Q: The target is bacterial excinuclease ABC subunit C: MFYVYILQSQKDKGLYIGYTNNLKKRIKEHQSGQVFATKGRSPMKLIHYQGFLSQKDALETEKYLKTTRGWERIHRMLNNTLK

The starting nanobody, numbered sequentially along its chain, is: QVQLQESGGGSVQAGGSLKLSCAASGRTFSIKTWGWFRQAPGQDREFVATILSTGSTYYADSVKGRFTISRDNAKNTGYLQMNSLKPEDTAVYYCAANRFNVFGDESNYNYWGQGTQVTVSS

Folding the sequences together gives this model.
């Protein structure tokens, strides 16, 4: 199972989109400051994830979510979470 | 569609200062994240600084204490004040933006300028 996930920094409320085949391990790495892209922005909260059987589908979804339309979809989809 | 245009690049001697500007034009979307990246010849593009709509700022270790990112929401403009410049700061500098608060590598910014050259001589 391959995952695309969204974290929110509780320090600055910014969003991060990532990809992994081991969600629990990857989240622990973010929380312990082992990931450069989120280093210094802890604590990180997992606010959304999607699971895929296909690695290619997961990677294509990550790429799409990082487009302008993708970011708009995230904010619409998570409207209540991101209030 | 948002368009970004950098200005303020140029040549300066080591120890000098430059201030880069990035003007956003087009439809009136609020820019929530401004970022600056740079690319030296033969190297990958690297993160320099970001500022979120909350005022939170983040800098690459190589520029901390020397560079200051700021923004003017009324003018829809981002800025990068570069002080104590070194020859290793020589690069093409790119402004980047997102209409939402985001962070991460360059893939998290969906609007980009064309780049402005900064050259720092010994």
């Amino acid at each position: 199972m391959f995952y695309v996930y969204i974290l929110q920094s509780q320090k600055d409320k910014g969003l991060y989109i990532g990809y992994t085949n081991n969600l629990k391990k990857r989240i622990k790495e973010h929380q312990s400051g082992q990931v450069f892209a989120t280093k210094g922005r802890s604590p990180m909260k997992l606010i959304h994830y999607q699971g895929f059987l296909s690695q290619k589908d997961a990677l294509e979804t990550e790429k799409y979510l990082k487009t302008t339309r993708g970011w708009e979809r995230i904010h619409r989809m998570l409207n209540n979470t991101l209030k | 569609q948002v368009q970004l245009q950098e200005s303020g690049g140029g040549s300066v001697q080591a120890g000098g200062s430059l201030k880069l500007s990035c003007a956003a034009s087009g439809r009136t979307f609020s820019i929530k994240t401004w970022g600056w990246f740079r690319q030296a010849p033969g190297q990958d593009r690297e993160f320099v600084a970001t500022i979120l709509s909350t005022g939170s700022t983040y800098y690459a270790d190589s520029v901390k204490g020397r560079f200051t990112i700021s923004r003017d929401n009324a003018k829809n403009t981002g800025y990068l004040q570069m002080n104590s410049l070194k020859p290793e700061d020589t690069a093409v500098y790119y402004c980047a933006a997102n209409r939402f608060n985001v962070f991460g590598d360059e893939s998290n910014y969906n609007y980009w300028g064309q780049g402005t050259q900064v050259t720092v001589s010994s």

A: Every structure, and every gain, loss or tie in binding, is computed rather than measured.

Q: What is the expected effect of Asn110Pro, in CDR3?

A: Binding is expected to stay about the same, so the starting nanobody remains the working design. Asn110 rests against the target's Thr68 and hydrogen-bonds to it. Proline cannot supply that side-chain bond, which suggests it is dispensable, though the mutant has no reliable pose.

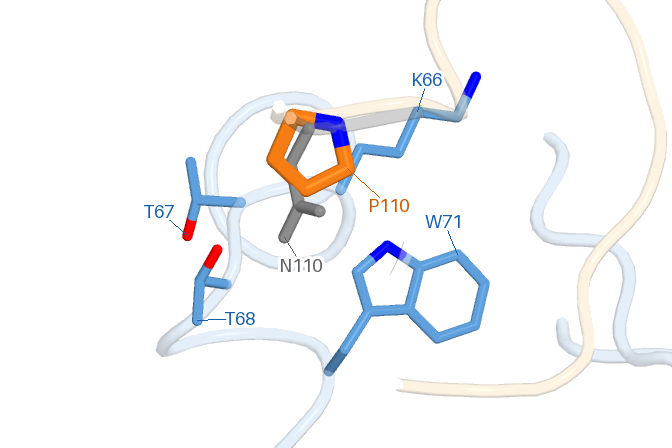
Asn110Pro near target Lys66, Thr67, Thr68 and Trp71, with the old side chain gray, the new one orange and target residues blue. Dashes in these pictures mark polar contacts in a single prediction; the text counts only contacts that most of the models share.

Q: Does Leu52Thr/Phe103Ile/Tyr111Phe make a better binder?

A: No, a worse one by prediction. Leu52 in CDR2 touches target Asp12, and Tyr111 in CDR3 hydrogen-bonds to Thr68. Phe103, also in CDR3, nestles among target Ser9, Gly14, Leu15, Tyr16, Thr38, Arg41 and Met44. Isoleucine may fill that pocket poorly, but the new pose is uncertain and no edit is isolated.

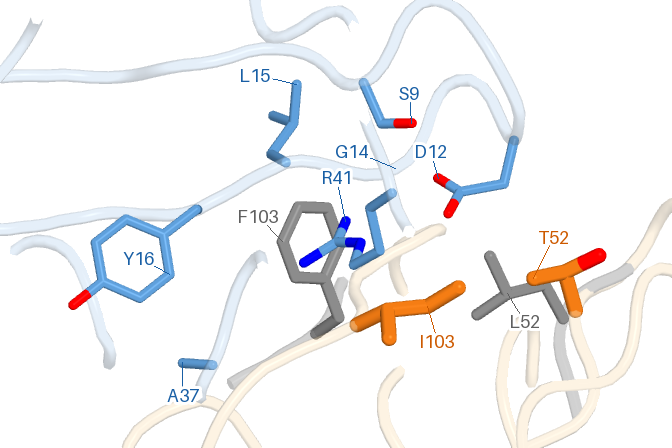
Phe103Ile and Leu52Thr, with target residues including Asp12, Leu15, Tyr16 and Arg41.

Q: How would you classify Phe103Tyr for affinity?

A: Neutral, as predicted, and it is not adopted. Phe103 fills its pocket while bonding backbone to backbone with target Leu15. Tyrosine retains the aromatic ring and could plausibly do both, although its placement is unresolved.

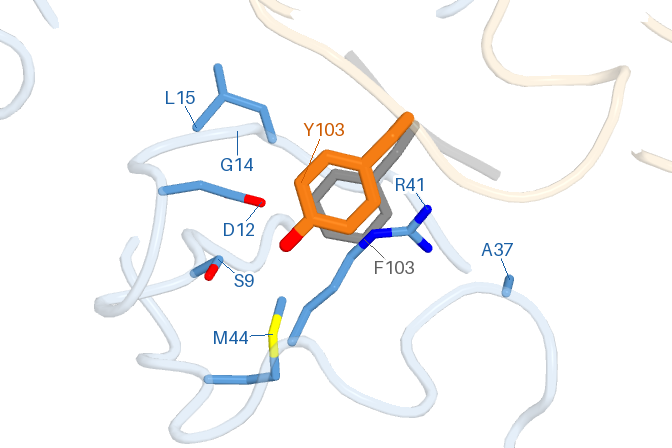
Phe103Tyr, with target residues including Ser9, Leu15, Arg41 and Met44.

Q: Consider Asn98Val. Does it raise, lower or preserve binding?

A: It lowers predicted binding. Asn98 in CDR3 only grazes target Trp71, and the mutant has no dependable pose, so contacts do not explain the loss. The asparagine may help shape the loop.

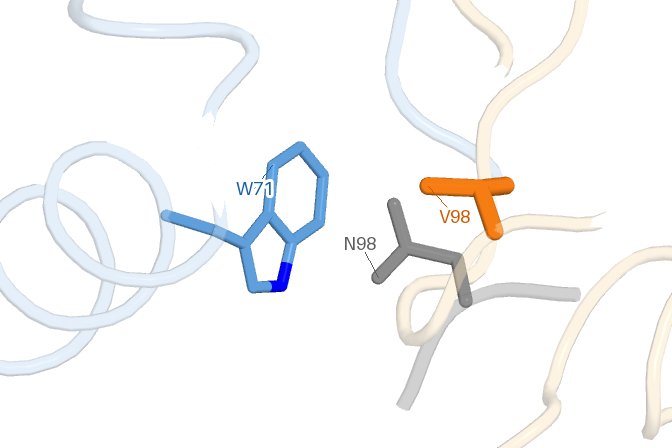
Asn98Val beside target Trp71.

Q: Is Arg99Gln/Gly104Val/Tyr111Pro likely to keep, gain or lose binding?

A: It is predicted to lose binding. These CDR3 edits remove the charge behind Arg99's salt bridge to target Glu72 and the hydroxyl Tyr111 offers Thr68. Valine also adds bulk where Gly104 skims target Tyr16 and Ala37. Any of these could matter, and no clear pose emerges.

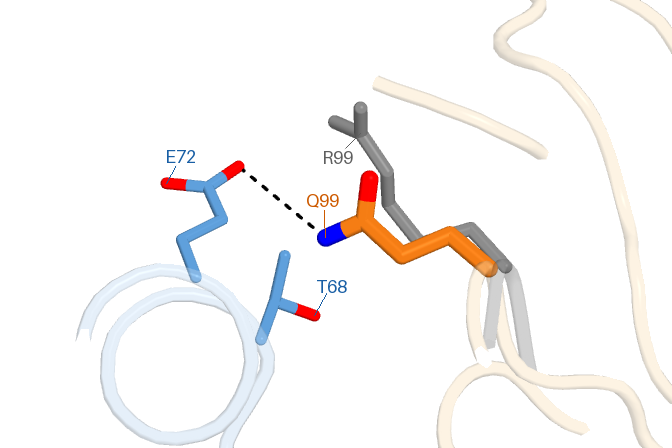
Arg99Gln with target Thr68 and Glu72.

Q: Does Tyr58Glu, in CDR2, improve or worsen binding?

A: Neither; the prediction is neutral, and Tyr58 stays. The tyrosine lies against target Asp12 and Arg41, hydrogen-bonding to Asp12. Glutamate instead forms a salt bridge with Arg41, while the binder's Ser56 picks up hydrogen bonds to both target residues. The exchange appears to balance out.

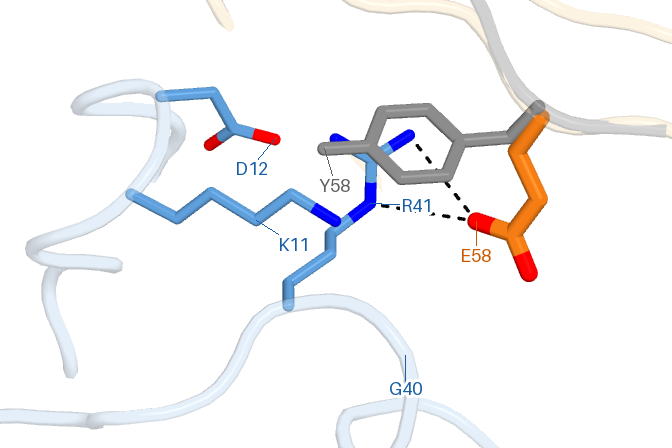
Tyr58Glu with target Lys11, Asp12, Gly40 and Arg41.

Q: What should I expect from Asn110Arg?

A: It is expected to diminish binding. Since proline is tolerated here, losing asparagine's bond to target Thr68 seems an insufficient reason. A long, positive side chain may sit badly near target Lys66, though the pose is too uncertain to confirm it.

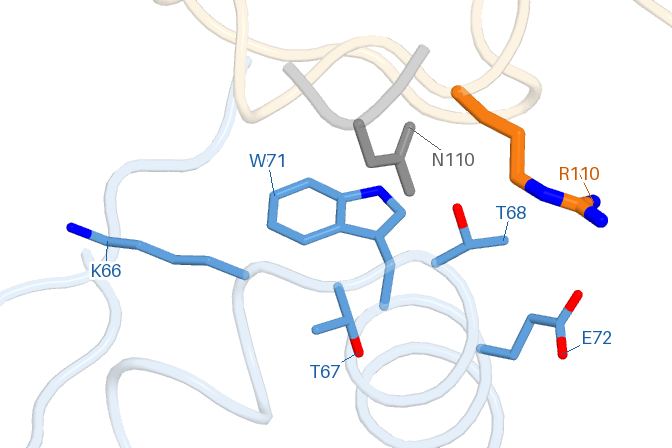
Asn110Arg with target Lys66, Thr67, Thr68, Trp71 and Glu72.

Q: Is Thr50Pro/Asn108Asp/Tyr111Trp a better binder?

A: No, it is predicted to be worse. Thr50 in CDR2 brushes target Arg41, Asn108 in CDR3 lightly meets Ile17, Lys66 and Trp71, and Tyr111 bonds to Thr68. Proline could distort its strand, or the added charge or larger ring could fit poorly. With no trustworthy pose, the cause stays open.

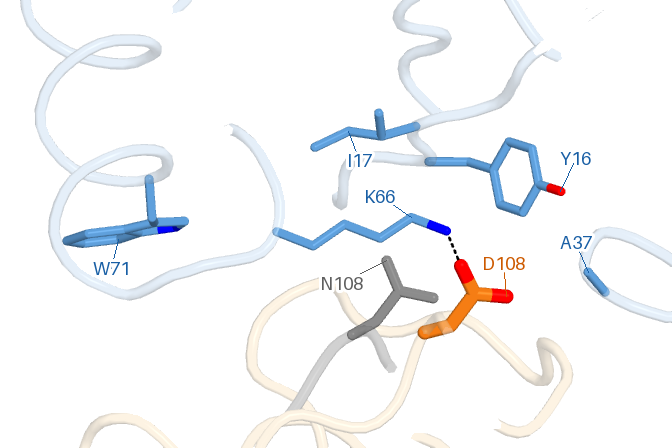
Asn108Asp with target Tyr16, Ile17, Ala37, Lys66 and Trp71.

Q: Is Asn98Asp affinity-enhancing, affinity-reducing or neutral?

A: Affinity-reducing, by prediction. The faint contact with target Trp71 again explains little, and the new pose is unclear. Both valine and the similarly shaped aspartate fall short, hinting that the amide itself supports the loop.

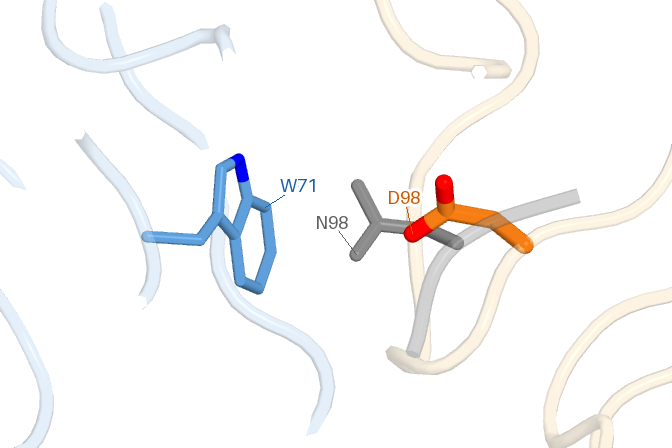
Asn98Asp beside target Trp71.

Q: Does Asn101Phe raise, lower or preserve binding?

A: It lowers binding in the prediction. Asn101 in CDR3 makes a main-chain hydrogen bond with the backbone of target Leu15. That needs no particular side chain, but a bulky ring might crowd the close approach. The mutant cannot be placed reliably.

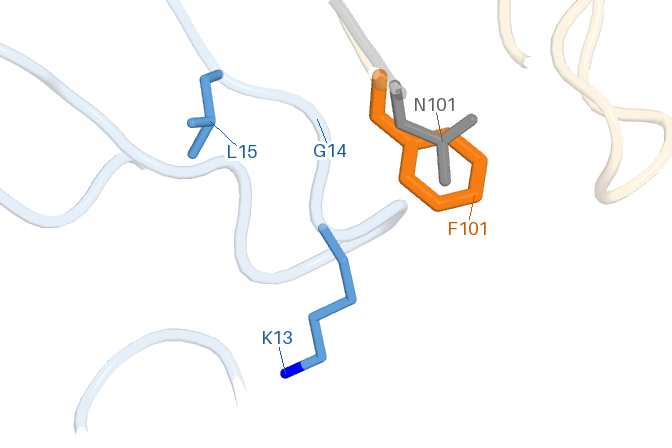
Asn101Phe with target Lys13, Gly14 and Leu15.

Q: Would Asn110His keep, gain or lose binding?

A: A loss is predicted. Histidine can hydrogen-bond, yet gives no settled pose in place of asparagine's contact with target Thr68. Taken with arginine and proline, this suggests the position prefers compact residues.

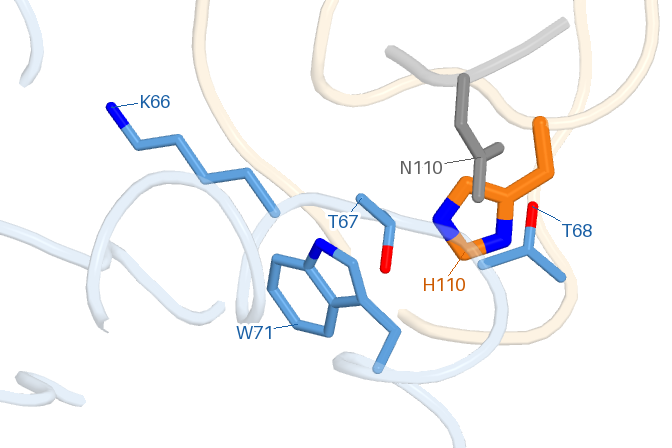
Asn110His with target Lys66, Thr67, Thr68 and Trp71.

Q: Can you tell me whether Leu52Phe/Asn108Gln/Asn110Pro improves or worsens binding?

A: It greatly improves predicted binding and becomes the working design. Phe52 keeps leucine's contact with target Asp12 and adds Gly14. Where Asn108 made only glancing contact, the longer Gln108 lies against target Tyr16 and hydrogen-bonds to the Ile17 backbone, while its own backbone bonds to Trp71. Pro110 trades target Thr68 for Thr67, and the binder's Tyr111 settles against Thr68. Glutamine's extra reach is a plausible contributor, but only the proline has a result on its own, and that is neutral.

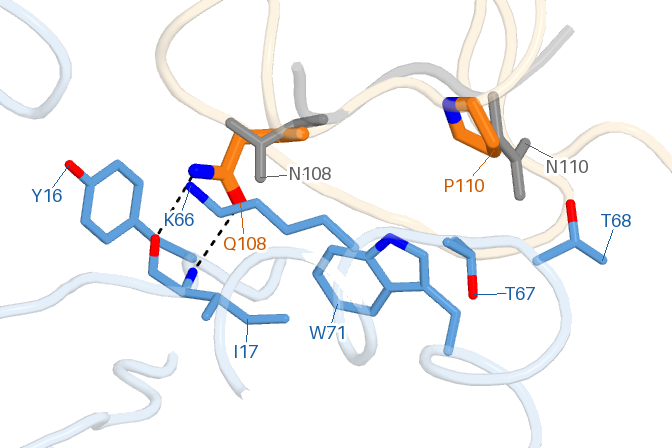
Asn108Gln and Asn110Pro with target Tyr16, Ile17, Lys66, Thr67, Thr68 and Trp71.

Q: What is the expected effect of Tyr58Arg/Asp105Val/Gln108Tyr?

A: It is expected to diminish binding sharply. Arginine replaces Tyr58's contacts with a positive charge near target Arg41. Tyrosine removes the Gln108 amide that reaches target Ile17, and valine replaces Asp105, which sits in CDR3 just touching Tyr16 and Ala37. Repulsion and crowding are both possible, but there is no credible pose to distinguish them.

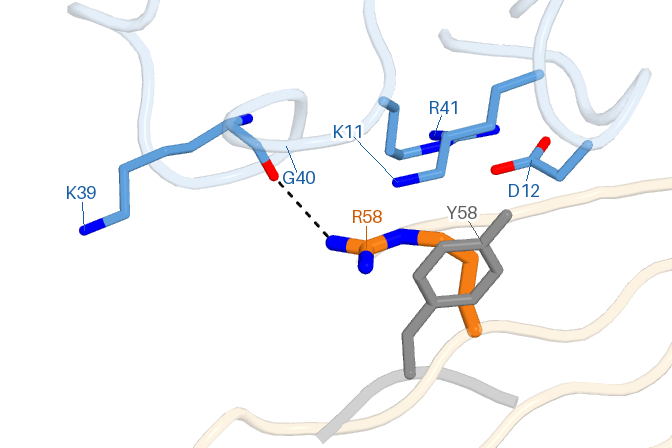
Tyr58Arg with target Lys11, Asp12, Lys39, Gly40 and Arg41.

Q: Does Phe52Ile make a better binder?

A: Yes, according to the prediction, and it joins Gln108 and Pro110 in the working design. Isoleucine still touches target Asp12 but gives up Gly14, and Gln108's backbone bond to target Trp71 disappears. Those losses do not explain a gain; perhaps the smaller, branched side chain fits more comfortably.

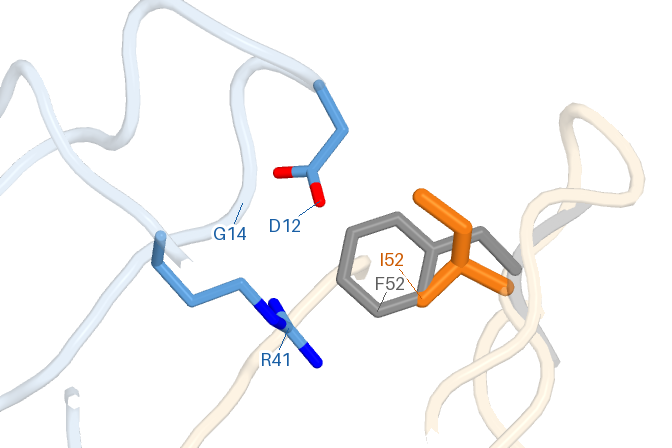
Phe52Ile with target Asp12, Gly14 and Arg41.

Q: How would you classify Val102Met, in CDR3?

A: It is predicted to be neutral, so Val102 stays. Valine rests on target Trp71; the longer methionine also reaches Ile17 and Lys66, and the pose shifts. The binder's Phe47 and Tyr58 now meet target Phe36 and Gly40 respectively, and its Asp61 forms a salt bridge with Lys39. However, Arg99 loses its bridge to target Glu72, and Phe100 leaves Glu72 and His75. The gains and losses seem to cancel.

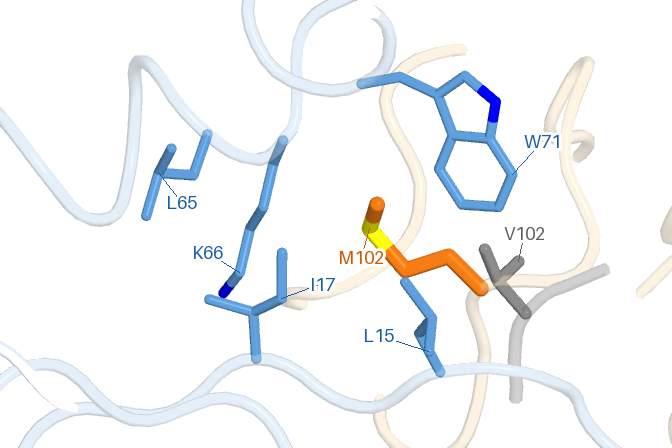
Val102Met with target Leu15, Ile17, Leu65, Lys66 and Trp71.

Q: Consider Ile52Tyr/Val102Thr/Pro110Glu. Does it raise, lower or preserve binding?

A: It lowers predicted binding steeply. Tyrosine restores a large ring beside target Asp12, and threonine puts a polar group where valine meets Trp71. Glutamate adds length and charge where Pro110 now only skirts the target's Lys66 to Thr68 stretch and Trp71. Each could be costly, but the pose is unresolved and their effects cannot be separated.

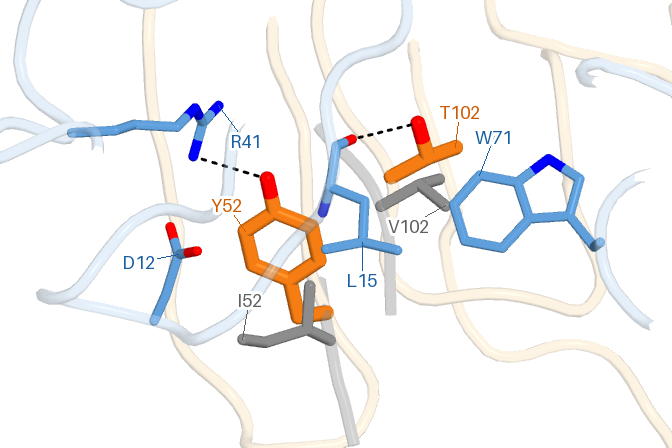
Val102Thr and Ile52Tyr with target Asp12, Leu15, Arg41 and Trp71.

Q: Is Arg99Glu expected to keep, gain or lose binding?

A: It is expected to lose a great deal. Arginine's salt bridge to target Glu72 gives way to two negative charges close together. Attraction turning into repulsion is the likely reason, which would explain why this fares so much worse than Val102Met, where the bridge is lost but other contacts form.

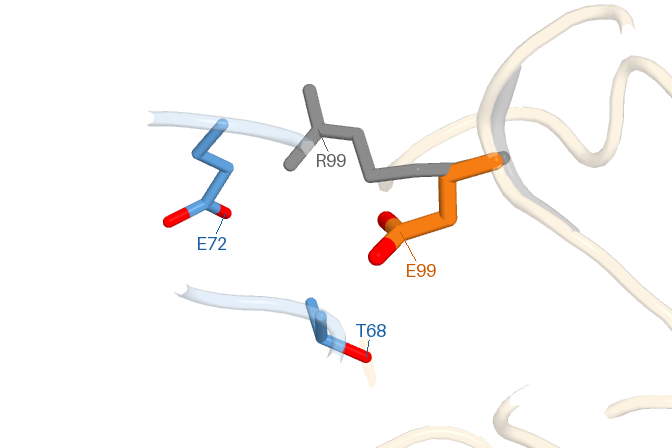
Arg99Glu with target Thr68 and Glu72.

Q: Does Tyr58His/Asn101Asp/Tyr111Phe improve or worsen binding?

A: Neither; predicted binding is about level, and the working design stands. His58 keeps contact with target Arg41 but loses Asp12. Asp101, close to asparagine in size, preserves the backbone bond to target Leu15. Phe111 still leans on Thr68, without tyrosine's hydrogen bond. The lost bonds seem expendable, although the edits could offset one another.

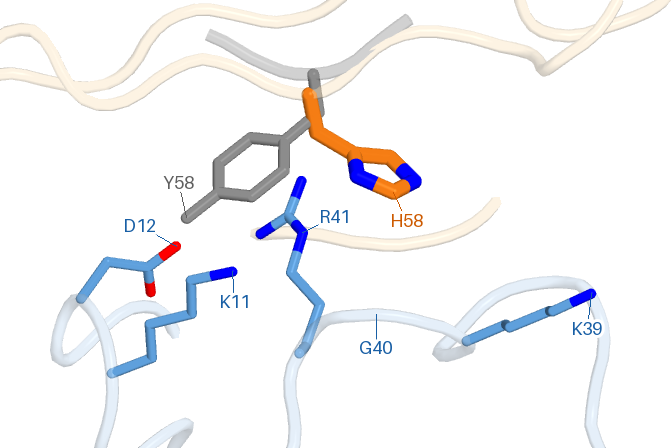
Tyr58His with target Lys11, Asp12, Lys39, Gly40 and Arg41.

Q: What effect is expected from Tyr111Asn?

A: Essentially none on predicted binding, so Tyr111 stays. Tyrosine both presses on target Thr68 and hydrogen-bonds to it, whereas the shorter asparagine scarcely reaches it. The binder's Pro110 now contacts Thr68 and may compensate.

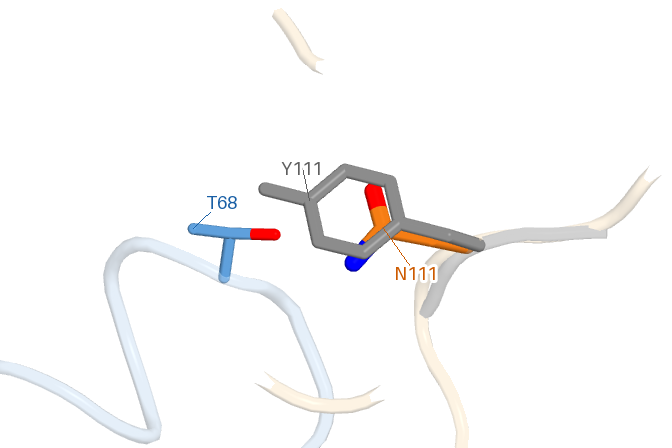
Tyr111Asn beside target Thr68.

Q: Which design is best overall?

A: The one carrying Leu52Ile/Asn108Gln/Asn110Pro. It has a confidently modelled interface and is predicted to bind far better than the start: QVQLQESGGGSVQAGGSLKLSCAASGRTFSIKTWGWFRQAPGQDREFVATIISTGSTYYADSVKGRFTISRDNAKNTGYLQMNSLKPEDTAVYYCAANRFNVFGDESQYPYWGQGTQVTVSS

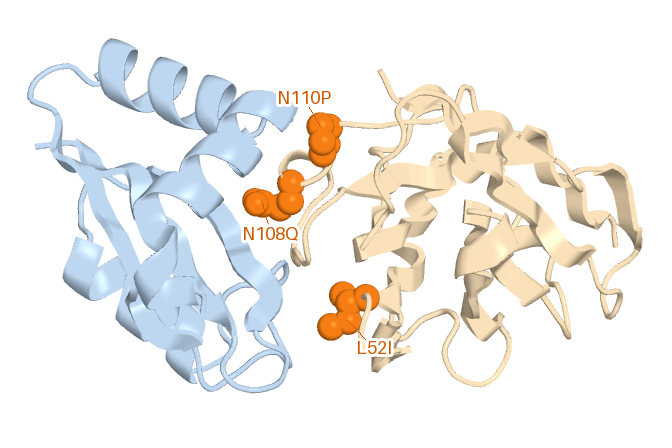
The whole final complex, with the target pale blue, the binder pale orange and side chains that differ from the start as orange spheres.

Q: What does this target want from a binder?

A: The predictions favor an interface carried mainly by CDR3. Position 103 suits an aromatic ring, phenylalanine or tyrosine, for the pocket around target Leu15, Tyr16 and Met44. The backbones of 101 and 103 bond to Leu15, and 101 appears to prefer a small side chain. Phe100 and a hydrophobic residue at 102 cover target Trp71, while positive Arg99 pairs with Glu72 and Ser107 bonds to Lys66.

They also favor glutamine at 108, reaching the target's Ile17 backbone, together with compact proline at 110, though glutamine's own share is unproven. In CDR2, isoleucine at 52 is preferred to phenylalanine beside target Asp12. Positions 58 and 111 are more forgiving, accepting glutamate and asparagine respectively.

The predictions argue against a negative charge at 99, a bulky ring at 101, arginine or histidine at 110, and valine or aspartate in place of Asn98, which seems to matter despite hardly meeting the target.